Researcher: The target is a BON domain-containing protein from Nocardioidaceae, possibly a single domain of it: MTHDVREVDPFDLPDWLGTSDVTWTALTTVRGASRIEGRLSGAGEELDCDLLAADLAYPEPLLQGALRRQAHQSWTHGQVLLVEYDGRLTLAVPGTAYSADGVMETVARLAKAVGVRPGRFVVCLRL

The starting design is a 63-residue minibinder: GEDDEDNILTIRVEVPIEDANGREIIPTRIIRVNLASQASIDAASREIKSFVRSARRLRRRLQ

The two are predicted to dock like this:
């Protein structure tokens, strides 16, 4: 299976992510998932934003090639790789599955990428 | 201080429940996590797990 994936520059993200209080809400199962569908909301705006554990490898890794390597390198440096994955903004991280801890860290790194403190973002888990 | 608060993330945990009358109740817990402290992260994980168990017990009681 081939996915349409390209890197996203945080500068091109909507300004409201950096100027308002933002909630990221999980729309699908978190624990054990390799991909979590989600949504950012704030200032009356919404933006789809998924989380992807790049290394799930059956039949192939969910992210491949240079972008997969970039996901690992970004994570090692305290950052998170932003991509458009099949038309949806996606935060790509190493690993095969998410936990609540992983979600917390991923969203905190998105806050840093848009230039704000983690306290401006809230993680909403509907379990 | 203010430096310590730079690492605080807020988590809202919601466990929607439907009672016997079809009314929705949404038990909610707000958890603040210091991302610079592994102990804080571990405590938050335990609190989430405990809260979800409590909400599921309430759901069973209401049915």
């Amino acid at each position: 299976m081939t996915h349409d994936v390209r890197e996203v520059d945080p500068f091109d993200l909507p300004d409201w992510l950096g100027t308002s209080d933002v909630t990221w809400t999980a729309l699908t199962t978190v624990r054990g998932a390799s991909r979590i569908e989600g949504r950012l909301s704030g200032a009356g705006e919404e933006l789809d934003c998924d989380l992807l554990a790049a290394d799930l490898a059956y039949p192939e890794p969910l992210l491949q090639g240079a972008l997969r390597r970039q996901a690992h390198q970004s994570w090692t440096h305290g950052q998170v790789l932003l991509v458009e994955y099949d038309g949806r903004l996606t935060l790509a991280v190493p690993g095969t599955a998410y936990s609540a801890d992983g979600v917390m860290e991923t969203v905190a790194r998105l806050a840093k990428a848009v230039g704000v403190r983690p306290g401006r973002f809230v993680v909403c888990l509907r379990l | 201080g203010e430096d310590d608060e730079d690492n605080i993330l807020t988590i809202r945990v919601e466990v929607p429940i439907e009672d016997a009358n079809g009314r929705e109740i949404i038990p909610t817990r707000i958890i603040r996590v210091n991302l610079a402290s592994q102990a804080s992260i571990d405590a938050a994980s335990r609190e989430i797990k405990s809260f979800v168990r409590s909400a599921r017990r309430l759901r069973r009681r209401l049915q």

How does it sit?

Modeller: All structures and binding outcomes here are computed predictions, not assay results. The binder's first strand pairs with the target's end strand through backbone hydrogen bonds to V123, L125 and L127. Binder L9, I11 and V13 cover hydrophobic side chains there, while S45, in the second helix, hydrogen-bonds to target D101. Residues numbered 100 or above are always the target's, and edits are always the binder's.

Researcher: Rank E14K+I41F+V52Q+S54A against the starting design: which binds more strongly?

Modeller: The variant is predicted stronger and becomes the best design so far. In the second helix, F41 reaches D101 and M104, where isoleucine made no lasting contact. Q52 still rests against L127 and adds a hydrogen bond to target V30's backbone. K14 keeps the strand pairing but gives up a salt bridge to R126, and position 54 stays off the interface. No edit can be credited alone.

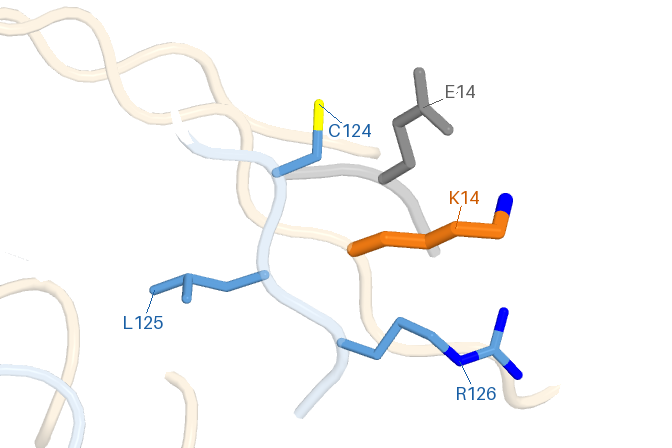
E14K beside target C124, L125 and R126, with the old side chain gray, the new one orange and target residues blue. These views use one predicted model apiece and draw its polar contacts as dashes; some don't hold up in repeat predictions, and the text doesn't count them.

Researcher: What is the impact of I31V+R59E on binding strength?

Modeller: Predicted strength decreases. Binder position 31, in the second strand, makes no steady contact either way. E59 replaces repulsion from target R31 with a salt bridge, but loses arginine's hydrogen bond to the L127 backbone. Matching those charges doesn't suffice here.

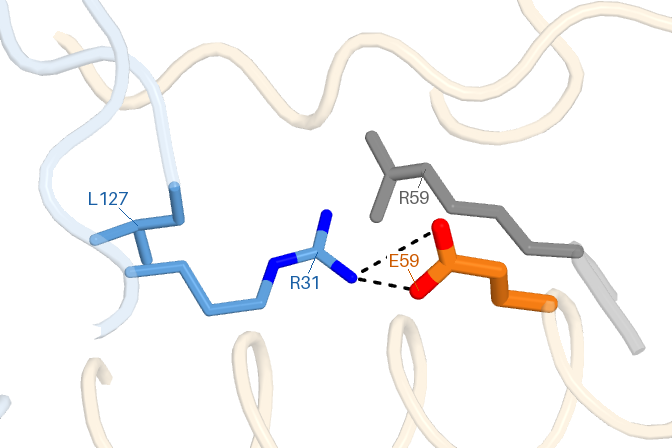
R59E with target R31 and L127.

Researcher: I only have budget for variants that improve binding. Does I8T+F41H+S45D+R59E qualify?

Modeller: It doesn't; predicted binding drops sharply. H41 hydrogen-bonds to D101 but abandons M104. D45 loses serine's bond to D101 and brings a negative charge near that acid, which is probably unfavorable. E59 loses its hold on L127, while position 8 remains peripheral.

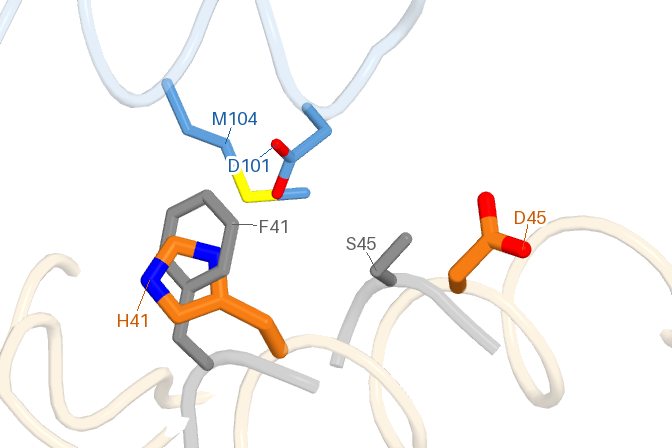
F41H and S45D near target D101 and M104.

Researcher: If the binder carried R12G+A44R+S45I+R59I, would binding get stronger?

Modeller: No, it is expected to weaken greatly. G12 retains the backbone pairing but has no side chain to cover V122 and C124, and glycine generally destabilizes strands. R44 loses alanine's contact with M104. I45 trades the D101 hydrogen bond for packing, and I59 leaves the interface.

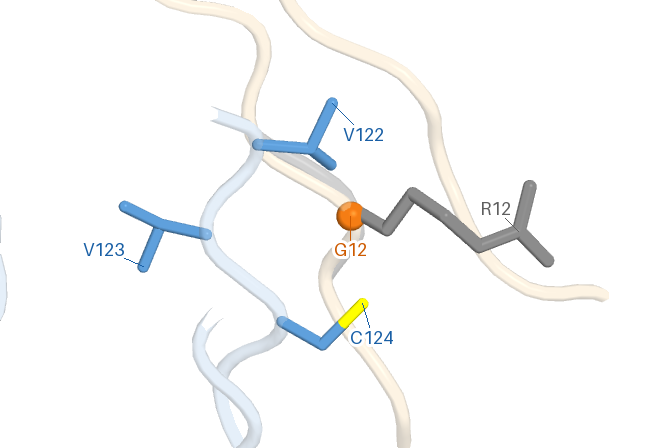
R12G opposite target V122, V123 and C124.

Researcher: Which binds more strongly, I11L+Q52P or the best design so far?

Modeller: The best design so far, by a wide predicted margin. L11 keeps M104 and V123 but misses L125. P52 touches target R31 in place of V30 and L127, and binder R59 loses its bond to L127. Proline may distort the helix, though its effect isn't isolated.

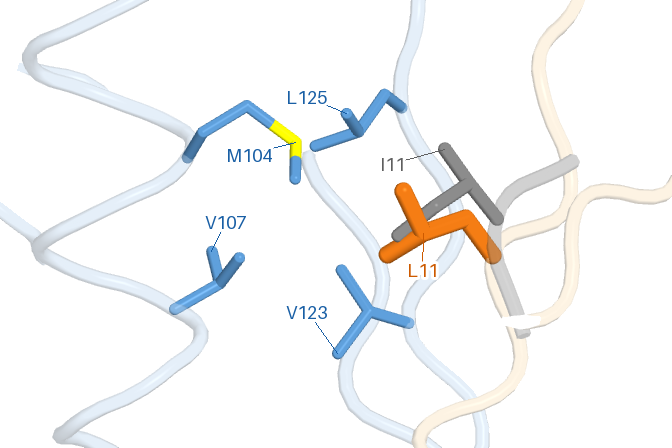
I11L among target M104, V107, V123 and L125.

Researcher: How does E5D+P16A+I48A+K49A affect binding strength?

Modeller: Computed strength falls steeply. In the second helix, A48 touches M104 instead of spanning A100 and L127, and A49 cannot keep lysine's salt bridge to D101. Loop residue A16 only grazes R126, where proline nestled. Position 5 was already marginal, so the shortened side chains seem the likelier cause.

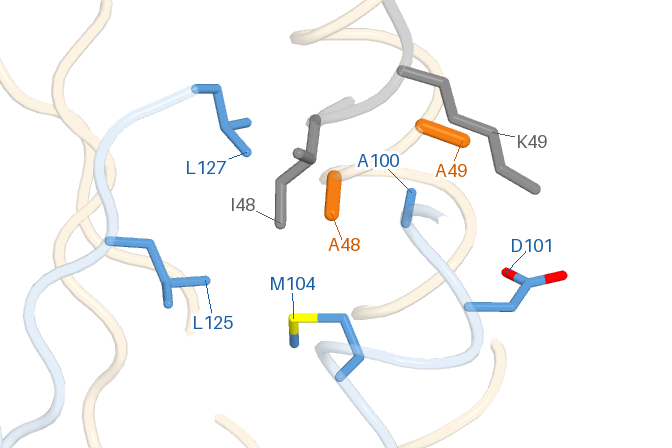
I48A and K49A with target A100, D101, M104, L125 and L127.

Researcher: Does K14E+I31V+F41I+Q52V earn a place in my budget?

Modeller: It doesn't; modelled binding goes down. E14 regains the R126 salt bridge, but I41 lets go of D101 and M104, and V52's side chain cannot hydrogen-bond to target V30. Binder V31 stays off the interface. The restored bridge apparently doesn't cover the losses.

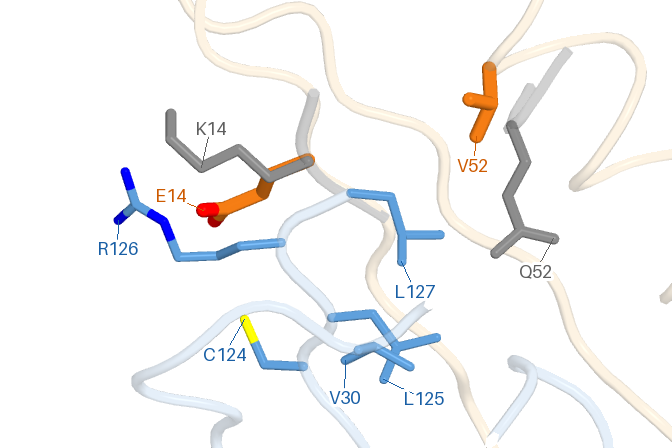
K14E and Q52V with target V30 and C124 through L127.

Researcher: Would E5Q+R12F+F51Q make binding stronger?

Modeller: Yes, it is predicted to, and this becomes the best design so far. F12 keeps arginine's backbone bonds and lies over the same V122 and C124, a nonpolar patch that may suit an aromatic ring better. Q5 and Q51 only brush the target. Binder K49 gains contact with A100 while T10 loses V122, so the contacts don't clearly explain the gain.

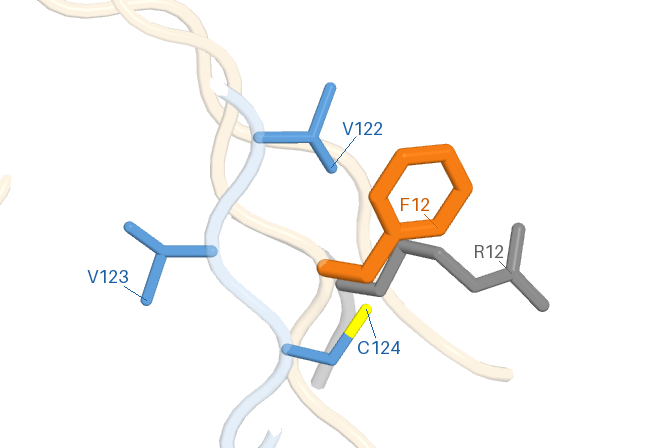
R12F opposite target V122, V123 and C124.

Researcher: Rank N7E+L9G+I11Y against that design.

Modeller: The best design so far is predicted far stronger, and the variant cannot be placed reliably on the target. G9 removes the side chain that covered F121 and V123, while Y11 may crowd the space between M104, V123 and L125. N7 had only skimmed P118. The new contacts are unknown.

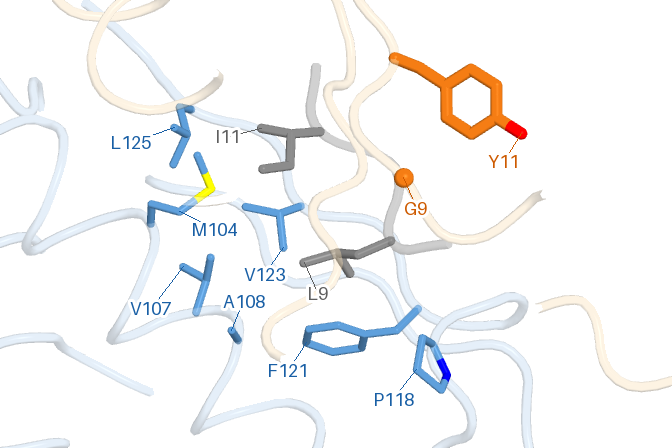
I11Y and L9G, laid onto the earlier design's pose, near target M104, F121, V123 and L125.

Researcher: What does L9I+F12R+K14E+K49F do to binding strength?

Modeller: It decreases in the prediction. I9 touches P118 instead of F121 and V123, and R12 keeps C124 but loses V122. E14 recovers the R126 salt bridge, while F49 forfeits both the D101 bridge and contact with A100. Poorer packing along the strand plausibly contributes.

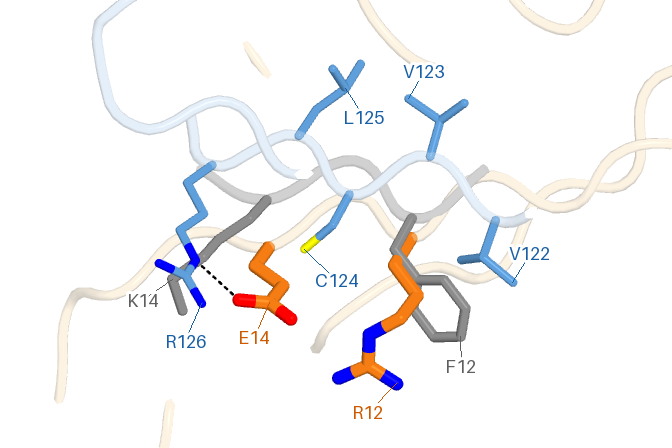
F12R and K14E along target V122 through R126.

Researcher: Does K14E+L35K qualify as an improvement?

Modeller: No; predicted binding is much weaker, with no dependable bound arrangement. Binder loop residue L35 had rested on P118, a nonpolar site that probably suits lysine poorly. Earlier designs with E14 still docked, which casts suspicion on L35K without isolating it.

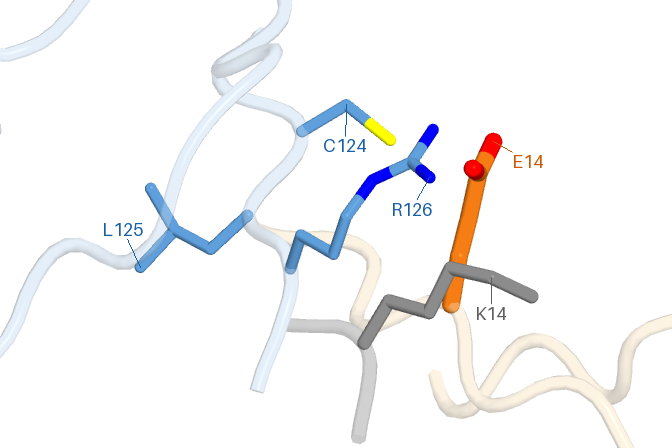
K14E beside target C124, L125 and R126.

Researcher: If the binder carried V13W+S45A, would it bind more tightly?

Modeller: No, computed binding weakens substantially. W13 reaches L125 as well as L127, but binder I11 loses V123, suggesting that the bulky ring disturbs nearby packing. A45 lacks the hydroxyl that bonded to D101. Either edit could be responsible.

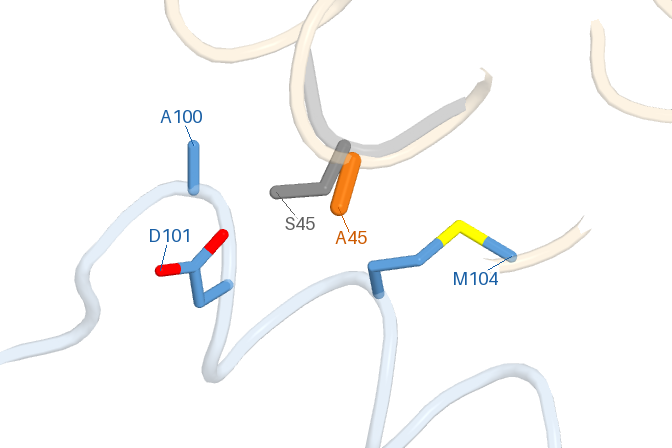
S45A near target A100, D101 and M104.

Researcher: Which is stronger, Q5D+F41I+Q51F+Q52I or the best design so far?

Modeller: The predictions favor the best design so far. F41 lay against M104 and A108, whereas I41 hardly reaches M104. I52 adds contact with A100 as binder K49 loses it, and positions 5 and 51 stay marginal. Removing the ring at 41 again accompanies a decline.

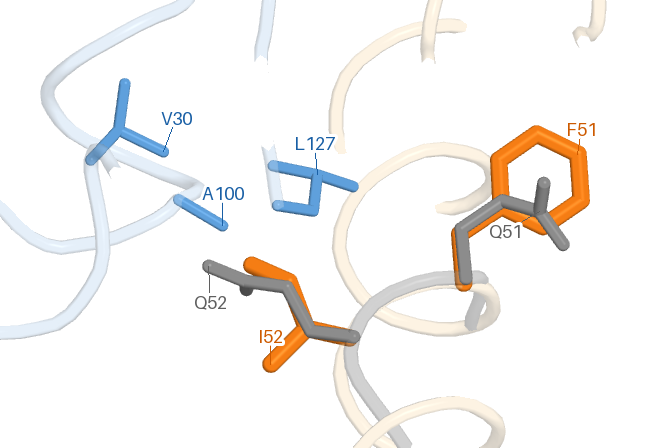
Q52I and Q51F with target V30, A100 and L127.

Researcher: Identify the impact of L9M+R59Q.

Modeller: Predicted strength is essentially unaffected, so neither edit is kept. Flexible, nonpolar M9 retains F121 and exchanges V123 for V107 and A108. Q59 loses the L127 bond but hydrogen-bonds to target R31 without arginine's repulsion. Both edits may be neutral, or they may cancel.

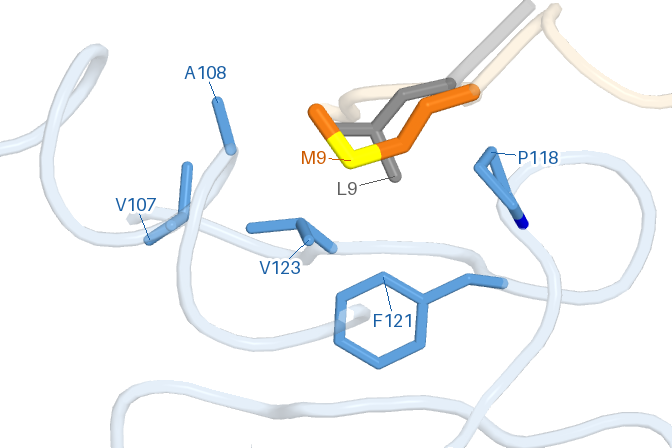
L9M among target V107, A108, P118, F121 and V123.

Researcher: Is L9Y+P16T worth my budget?

Modeller: No; expected binding falls a long way, and the binder shifts. Y9 moves to A111 and K112, while the strand pairing slips: binder F12 now bonds to F121, and T16 to L125 and L127. Binder D6 loses its salt bridge to R117. Tyrosine may be too large for leucine's site.

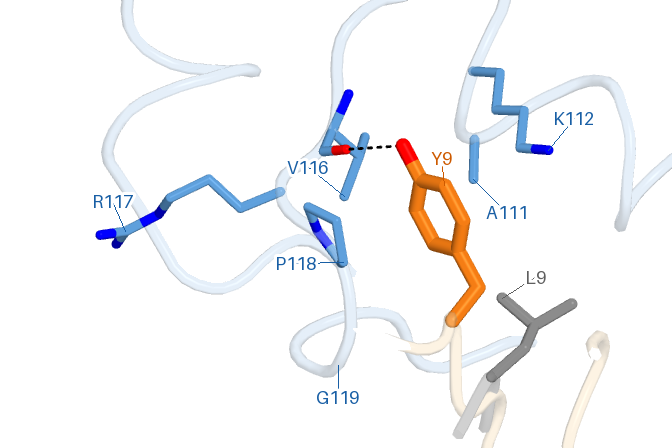
L9Y, with the old binder laid onto the new pose, near target A111, K112 and V116 through G119.

Researcher: Would binding strengthen with V13A+A44Y+A55L?

Modeller: No, it is predicted to weaken markedly. A13 largely withdraws from L127. Y44 touches A100, D101 and M104 and bonds to the A100 backbone, but binder K49 loses A100 and D101, and F41 loses A108. The tyrosine may displace its neighbors. Position 55 remains at the fringe.

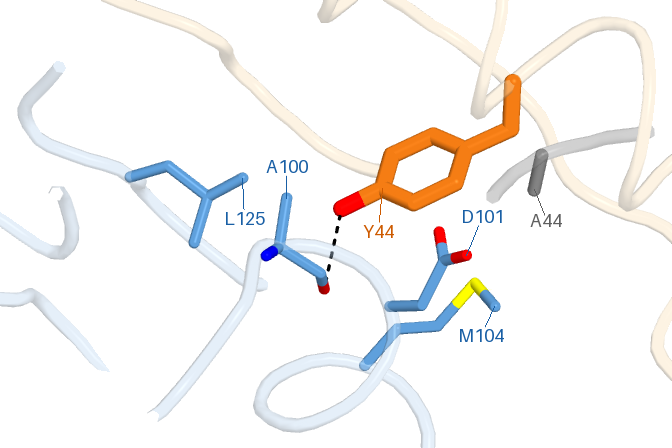
A44Y with target A100, D101, M104 and L125.

Researcher: Rank V13L+V33A against the best design so far.

Modeller: The variant appears stronger in the prediction, and both edits are kept. L13 spans L125 and L127, where valine reached only L127; unlike in the tryptophan variant, binder I11 keeps V123. In the second strand, A33 retreats from M104 as binder L9 gains it, perhaps using the freed space. Binder D6 and N7 add contacts with R117, although K49's salt bridge is lost. The two edits' contributions can't be separated.

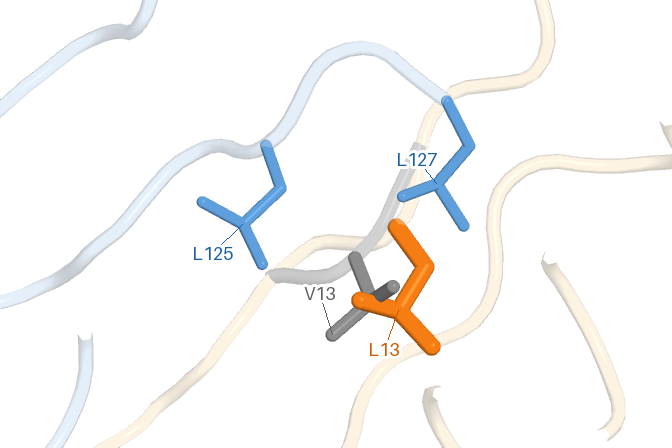
V13L beside target L125 and L127.

Researcher: Which design is best overall?

Modeller: That one, carrying E5Q+R12F+V13L+E14K+V33A+I41F+F51Q+V52Q+S54A. It is predicted to bind far better than the start, with a confidently modelled interface: GEDDQDNILTIFLKVPIEDANGREIIPTRIIRANLASQASFDAASREIKSQQRAARRLRRRLQ

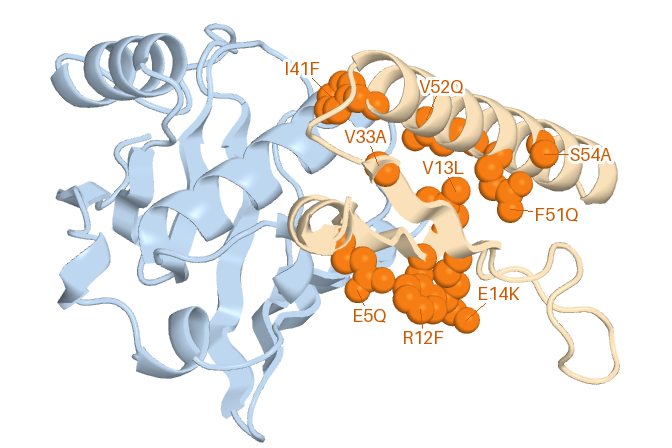
The final complex, with the target pale blue, the binder pale orange and side chains that differ from the start as orange spheres.

Researcher: What does this target want from a binder?

Modeller: The predictions favor a strand whose positions 10, 12 and 14 pair with the backbone of target V123, L125 and L127, carrying well-fitted hydrophobic side chains. That means leucine or perhaps methionine at 9, isoleucine at 11, phenylalanine at 12 and leucine at 13. They favor designs with lysine at 14, despite glutamate's salt bridge. In the binder's loops, P16 rests on R126 and L35 on P118.

On the second helix, they favor F41, a small A44 and I48 around target M104, with hydrogen bonds from S45 to D101, Q52 to target V30 and R59 to L127, though glutamine may serve at 59.

They disfavor glycine or alanine in the pairing strand, oversized rings at 9, 11 or 13, proline within the helix, and charge at 35, 44 or 45. Because the edits came in groups, each preference remains an inference.